# Mutating a minibinder against a Bacillales HAD family hydrolase

The target is a HAD family hydrolase from Bacillales, or possibly one domain of it.

Target sequence: MTLKLAFEAVKKFHETFEHPVGASPQRLSPGRKAARLAWMQEELNEFEEAATLEDEVDAMIDELYFVLGTLVEMGVEPGPIFDIVQHANMSKVWPDGKVHKNEMGKTIKPPAWEDPFDKIRTEIHRQKNKES

Starting binder sequence: SGPIAWLILRIEKLIPRAERTARVLRGELAEARADGSEAGRKRAPELEERIRRQLRKIPALTRLLPAVEEIRRRGGDSPEAEREAEQAFIDYVQ

Folding the sequences together gives this model.
């Protein structure tokens, strides 16, 4: 299952249970944010409290489901943004295939490292125009 | 169907999960008490607190379920009933 397919499955769930589906990228209203936060916090509590592997995994899958559902309500497709973040995270690896650290043990970013923020902003704007 | 029906199903999932967690923790507590080591003595109070959390959670969820069902009975799937049911769950989490 790709991240796009998982997002679309959760979107179908929202359509079936009449949960909100955002037409284009937008912030949640305070009330919607509070509801989503409560659902996600409960699953974090469930993960913390679980005493078996099965319940820990169930809590983490439910948490993932709620994270994707929050993006469905916001009208934000996660795949392209996840790719931008993943690329940025992996760009901390130097051309020799290693992560380098200074004398203090802090990771040193290679010259090719890029802050993902501008690409994320651009992608969100691209999605807004696609949905219009 | 609808958001309140889903919330009812969600609460119905949470109750047996809390009951299972309490049951597993009670078994671990019995093992910790029988262990007799310093590690076992340190672990027992932590397990007791985790069990107490579940014993508080179970009746809270058991009361929440009929409260949400009553909200749905009174207001159907109206936007007002949905907000009221969601607020009840928010209050429970907090």

Nothing here has been tested at the bench: all structures and all effects on binding are a model's predictions.

## 1. I90W

I90, on the binder's third helix, rests against target A34, A35 and A38. With tryptophan there, the candidate scores about level with the starting design, which remains the template, the best design so far and the basis for the next mutation.

W90 keeps target A34 and A38 and trades A35 for L37. This alanine-rich surface seems to accept a larger side chain without rewarding it.

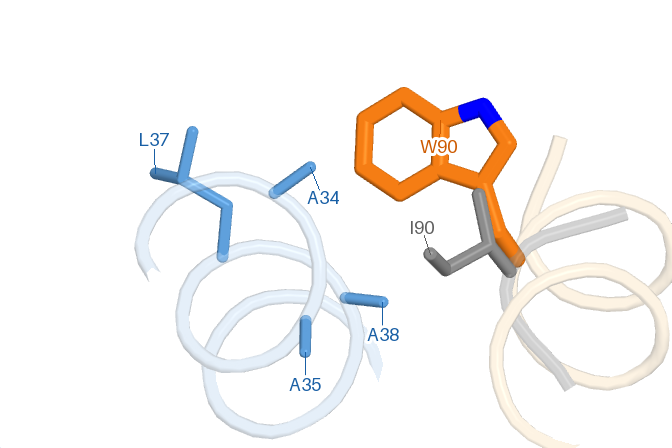
I90W, with the old side chain in gray, the new one in orange, and target A34, A35, L37 and A38 in blue. Here and below, any dashes link polar atoms that lie close in one sampled model; some don't hold up in repeat predictions, and the text doesn't count them.

## 2. R10N/K13M/R50M/V93H

On binder helix 1, R10 forms salt bridges with target E43 and D62 and lies against F66, while K13 pairs with target D58 and D62. R50, on helix 2, hydrogen-bonds to the target backbone at E49 and A50, and V93, on helix 3, touches target A38 and Q41. Mutating them together brings a large predicted loss, and the template stays.

The model cannot place this binder reliably, so there are no new contacts to read. Removing positive charges that face an acidic surface is a plausible cause, though no single mutation can be blamed.

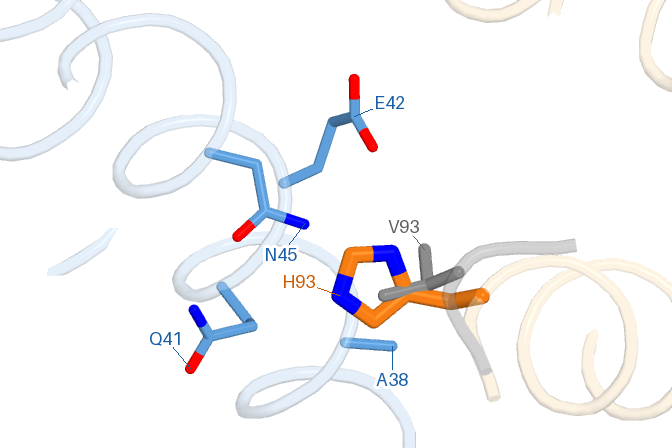
V93H, shown with target A38, Q41, E42 and N45.

## 3. K13Y

Here binder K13, the partner of target D58 and D62, changes alone. The candidate is inferior by the score and is set aside.

Y13 hydrogen-bonds to the same aspartates, and binder R17 gains a hydrogen bond to the backbone of target D55. Keeping the partners is apparently not enough: neighboring carboxylates probably favor a positive charge over a neutral hydroxyl.

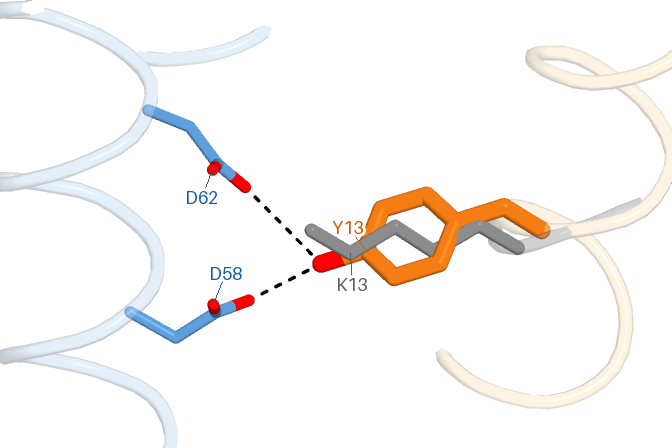
K13Y beside target D58 and D62.

## 4. W6K/L14N/R17Y/R50F

On binder helix 1, W6 nestles among target F13, F17, H19, W39 and F66, L14 leans on target E42 and E46, and R17 forms salt bridges with target E43, E46, D58 and D62. Binder R50 holds the target backbone at E49 and A50. The candidate scores far below the template and is dropped.

No trustworthy bound arrangement emerges. Putting a charge into an aromatic pocket and taking one out of an acidic cluster could both be costly, but their effects cannot be separated from those of the other mutations.

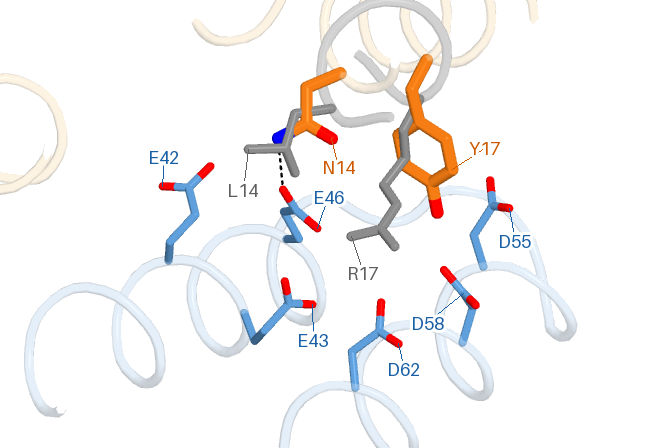
R17Y and L14N, with target E42, E43, E46, D55, D58 and D62.

## 5. S1D/E86K

S1, at the binder's N-terminus, only grazes target E18, while E86, on helix 3, forms a salt bridge with target R32. The pair is computed to be unfavorable and is not kept.

K86 lies against target A35 and W39 but brings its positive charge near R32, which now pairs with binder E82. D1 brushes target T16, F17 and E18, and binder D77 ends up near that same glutamate. Repulsion between like charges at either site may contribute.

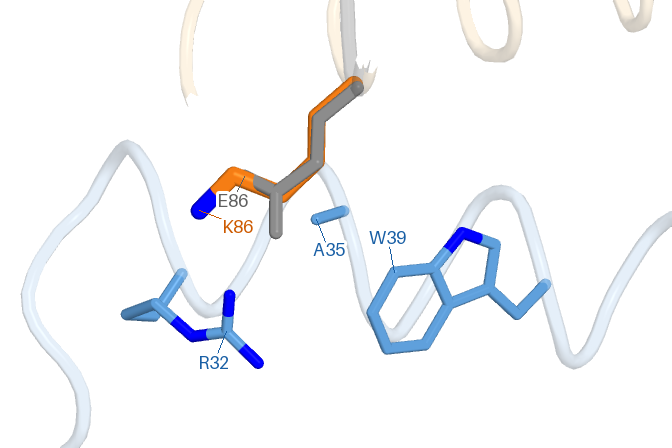
E86K, with target R32, A35 and W39.

## 6. R10Q/K57Y/I90L/Y92F

Binder R10 pairs with target E43 and D62, and K57, on helix 2, with target E42, E46 and E49. On helix 3, I90 covers the target's alanine patch and Y92 rests on target E42. The modelled interface deteriorates, so the template is unchanged.

Q10 touches target W39, and Y57 lies against target E42 and E46 with hydrogen bonds in place of salt bridges. L90 scarcely reaches the alanines, and F92 has no lasting contact. Lost charge pairing and a looser helix 3 are both possible reasons.

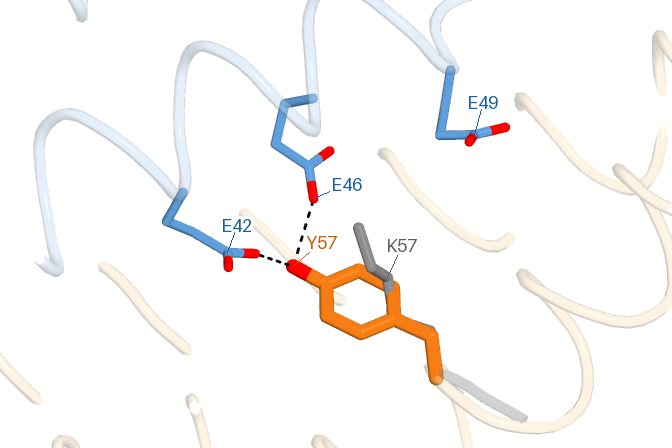
K57Y, with target E42, E46 and E49.

## 7. E49A/R74V/E82A/E86V

The binder's own E49 and R74, on helix 2, and E82, on helix 3, have no consistent contact with the target; binder E86 pairs with target R32. The score is essentially unmoved, and the template is retained.

V86 settles against target A35, the other new residues stay off the interface, and binder P3 loses target E18 and H19. The salt bridge from position 86 appears dispensable, at least in this combination.

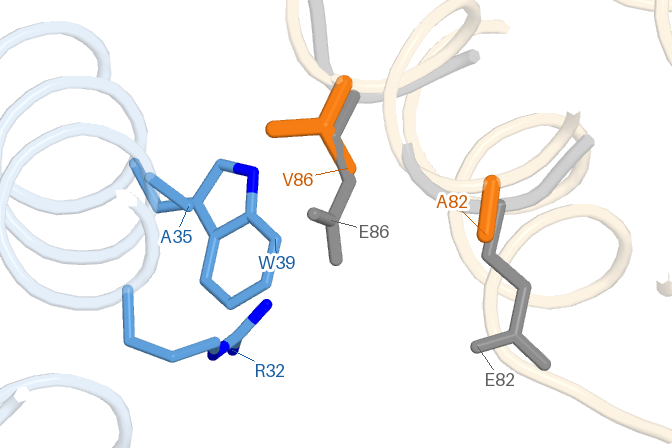
E86V and E82A, with target R32, A35 and W39.

## 8. E86A

Binder E86, which bridges to target R32, is now mutated by itself. The result is a predicted gain, and this candidate becomes the template.

A86 gives up the salt bridge and makes only glancing contact with target A35, so the contacts do not explain the gain. Alanine's strong preference for helices is one possibility.

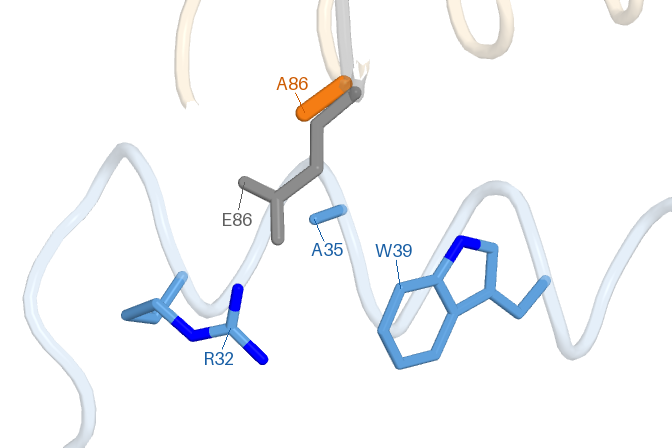
E86A near target R32, A35 and W39.

## 9. I4V/S78T

Neither I4, on binder helix 1, nor S78, in a binder loop, is in steady touch with the target. The candidate roughly ties with the template and is not carried forward.

V4 and T78 also stay clear. Elsewhere, binder E82 pairs with target R32, while binder P3, R50 and R53 give up some contact. Conservative changes away from the interface can evidently shuffle modelled contacts with little net effect.

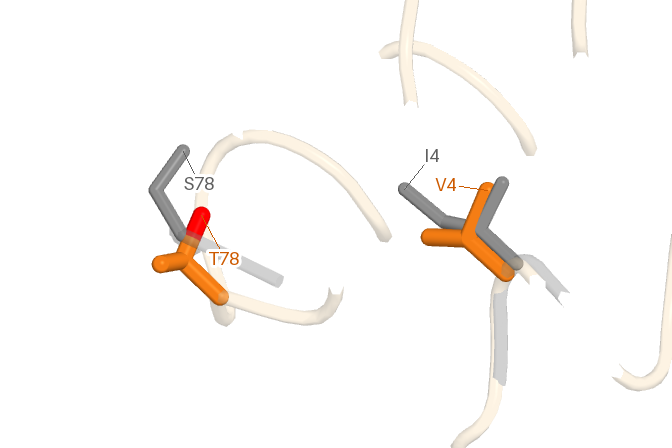
I4V and S78T, with no target residue near enough to draw.

## 10. R10Y/A86D

Binder R10 lies against target E43 and F66 and forms salt bridges with E43 and D62; binder A86 just brushes target A35. The modelled interface improves, and both mutations enter the template.

Y10 still rests on target E43 and F66 and now hydrogen-bonds to E43. D86 touches target A35 and pairs with target R32, as does binder E82. Tyrosine may suit a boundary between aromatic and acidic residues, but this candidate alone cannot divide the credit.

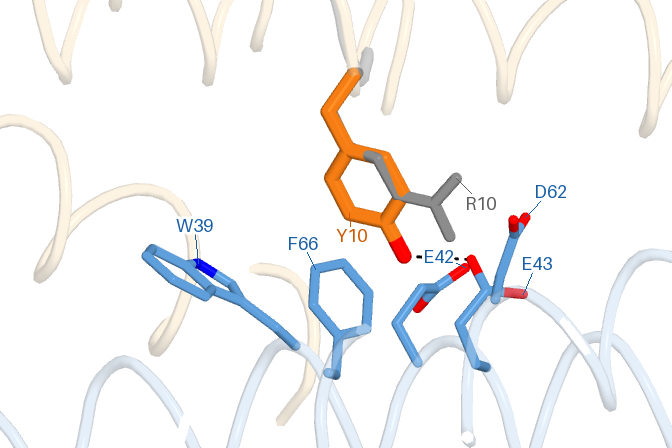
R10Y among target W39, E42, E43, D62 and F66.

## 11. Y10R

Binder Y10, which contacts target E43 and F66, reverts to arginine while D86 stays. The reversion scores below the template, so tyrosine remains.

R10 lies against the same residues and forms a salt bridge with target E43, without recovering its earlier one with D62. This isolates position 10: with D86 present, the model prefers tyrosine, perhaps because its ring better complements target F66 while its hydroxyl still serves E43.

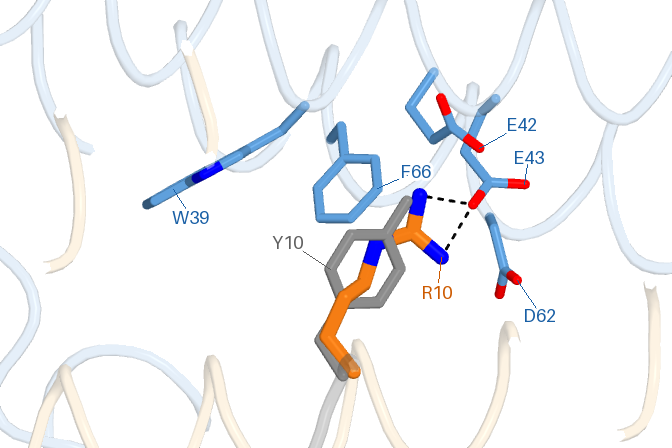
Y10R among target W39, E42, E43, D62 and F66.

## 12. W6F/L7W/Y10N/V93L

Binder W6 fills the target's aromatic pocket, and its neighbor L7 skims target W39. Y10 contacts target E43 and F66, and V93 meets target A38 and Q41. The combination is computed to be strongly unfavorable and is discarded.

F6 stays in the pocket but loses target W39, while W7 reaches target H19, W39 and F66. N10 exchanges its former partners for target W39, and L93 adds target E42. The added contacts may fail to compensate for smaller side chains at positions 6 and 10, although no mutation is isolated.

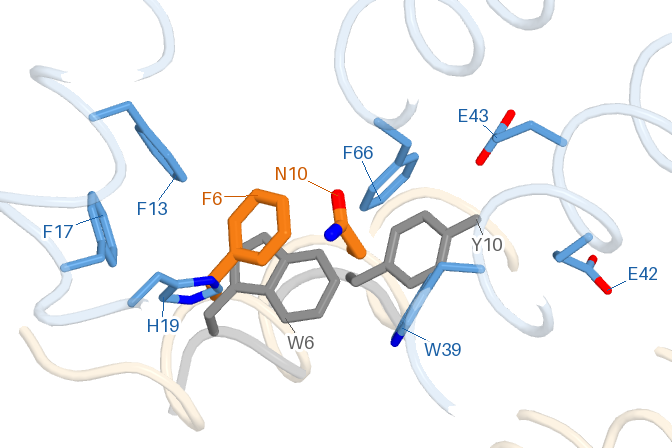
W6F and Y10N, with target F13, F17, H19, W39, E42, E43 and F66.

## 13. T21F

T21, on binder helix 1, lightly touches target E49, A50, A51 and D55. Phenylalanine produces a large predicted loss, and threonine is kept.

F21 presses against target E46, E49, A50 and D55. Meanwhile, binder V24 and L25 lose target A51, and binder K13 loses its salt bridge with target D58. The ring probably acts as a wedge, gaining its own contacts at the expense of others along the helix.

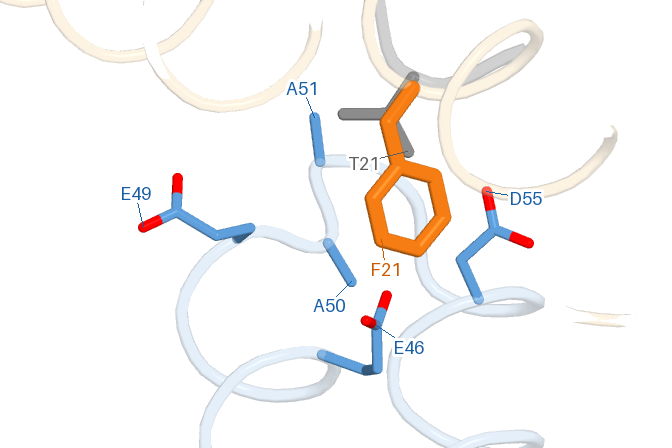
T21F, with target E46, E49, A50, A51 and D55.

## 14. L14F/K57R

Binder L14 sits against target E42 and E46, and binder K57 pairs with those glutamates and target E49. By the score this candidate is far inferior, and the template stands.

F14 keeps leucine's partners, but R57 no longer bridges to target E49, and binder R17 stops resting against target E46. Such modest changes do not fully explain so large a loss. Both new side chains are bigger and face the same glutamates, so crowding is a reasonable guess.

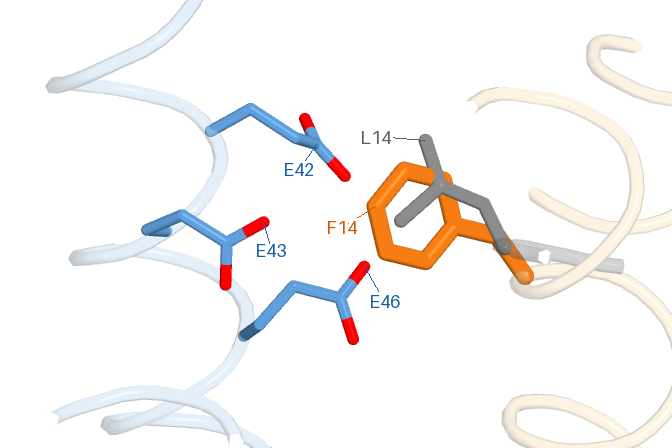
L14F beside target E42, E43 and E46.

## 15. I4V/E12Q/P16E/Q94N

I4, E12 and P16 lie on binder helix 1 and Q94 at its chain's C-terminus; none holds a stable contact with the target. The candidate is superior by the score and becomes the template.

The new residues also lack steady contacts. Target F17 gains binder S1 and loses binder L9, and binder D77 no longer sits near the like charge of target E18. These shifts offer no clear explanation. Replacing a mid-helix proline restores a backbone hydrogen-bond donor and might steady helix 1, but P16E is not tested alone.

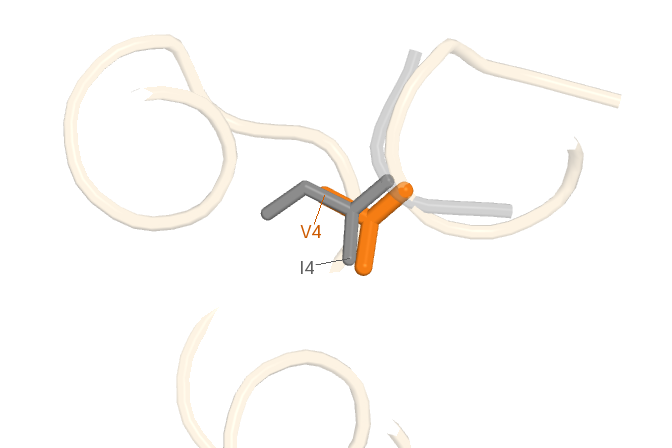
I4V, with no target residue close enough to be shown.

## 16. R17H

Binder R17 reaches into the acidic cluster of target E43, E46, D58 and D62. With histidine the modelled interface deteriorates, and arginine is retained.

H17 makes only faint contact with target E46 and D58. Shorter and mostly uncharged at neutral pH, histidine probably lacks both the reach and the charge for this site.

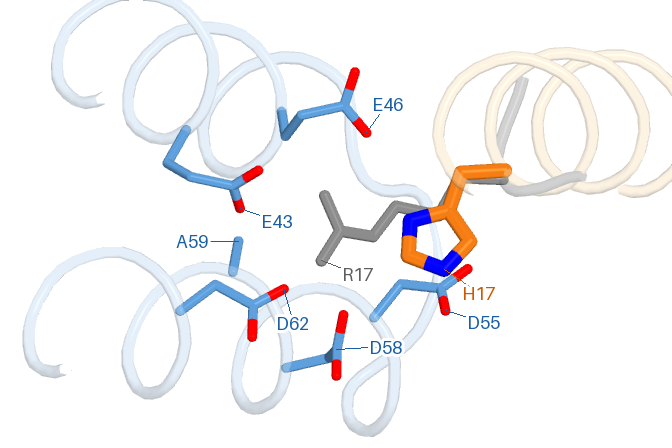
R17H, with target E43, E46, D55, D58, A59 and D62.

## The resulting design

Candidate 15 is the best overall. It carries I4V/R10Y/E12Q/P16E/E86D/Q94N relative to the starting design and scores far above it, with a confidently predicted interface.

Final binder sequence: SGPVAWLILYIQKLIERAERTARVLRGELAEARADGSEAGRKRAPELEERIRRQLRKIPALTRLLPAVEEIRRRGGDSPEAEREADQAFIDYVN

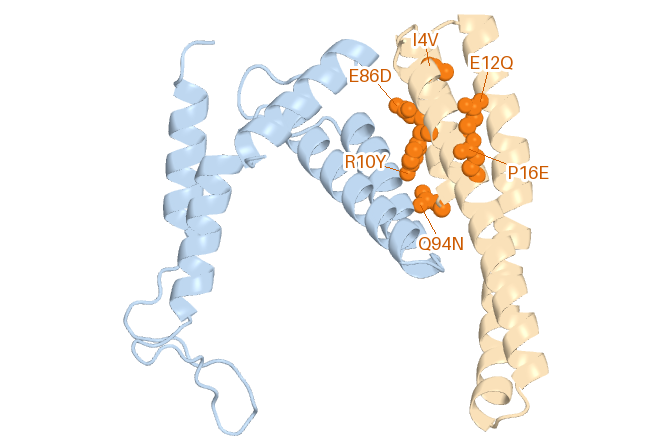
The whole final complex, with the target in pale blue, the binder in pale orange, and side chains that differ from the start as orange spheres.

## What this target wants from a binder

The predictions favor long, positive side chains facing the target's acidic surface. Binder K13 pairs with target D58 and D62, and binder R17 with those plus E43 and E46; the single substitution tried at each is a predicted loss. Binder R20, R53 and K57 extend this network in the final model, though none is tested alone.

Beside the charges, the model favors aromatic residues. Binder W6 occupies the pocket formed by target F13, F17, H19, W39 and F66, although it is only ever mutated alongside other positions. Tyrosine is preferred to arginine at binder position 10, where that pocket meets target E43.

On binder helix 3, hydrophobic F89, I90 and V93 cover the surface around target A34, A35 and A38. Binder position 86 is more permissive: alanine is favorable, and so is aspartate when introduced with Y10. Positions off the interface also matter, as the favorable set containing P16E suggests.

The predictions argue against bulk at binder position 21, enlarging L14 and K57 together, stripping away the positive charges, and possibly placing lysine near target R32. They favor a new contact only if the fit around it survives.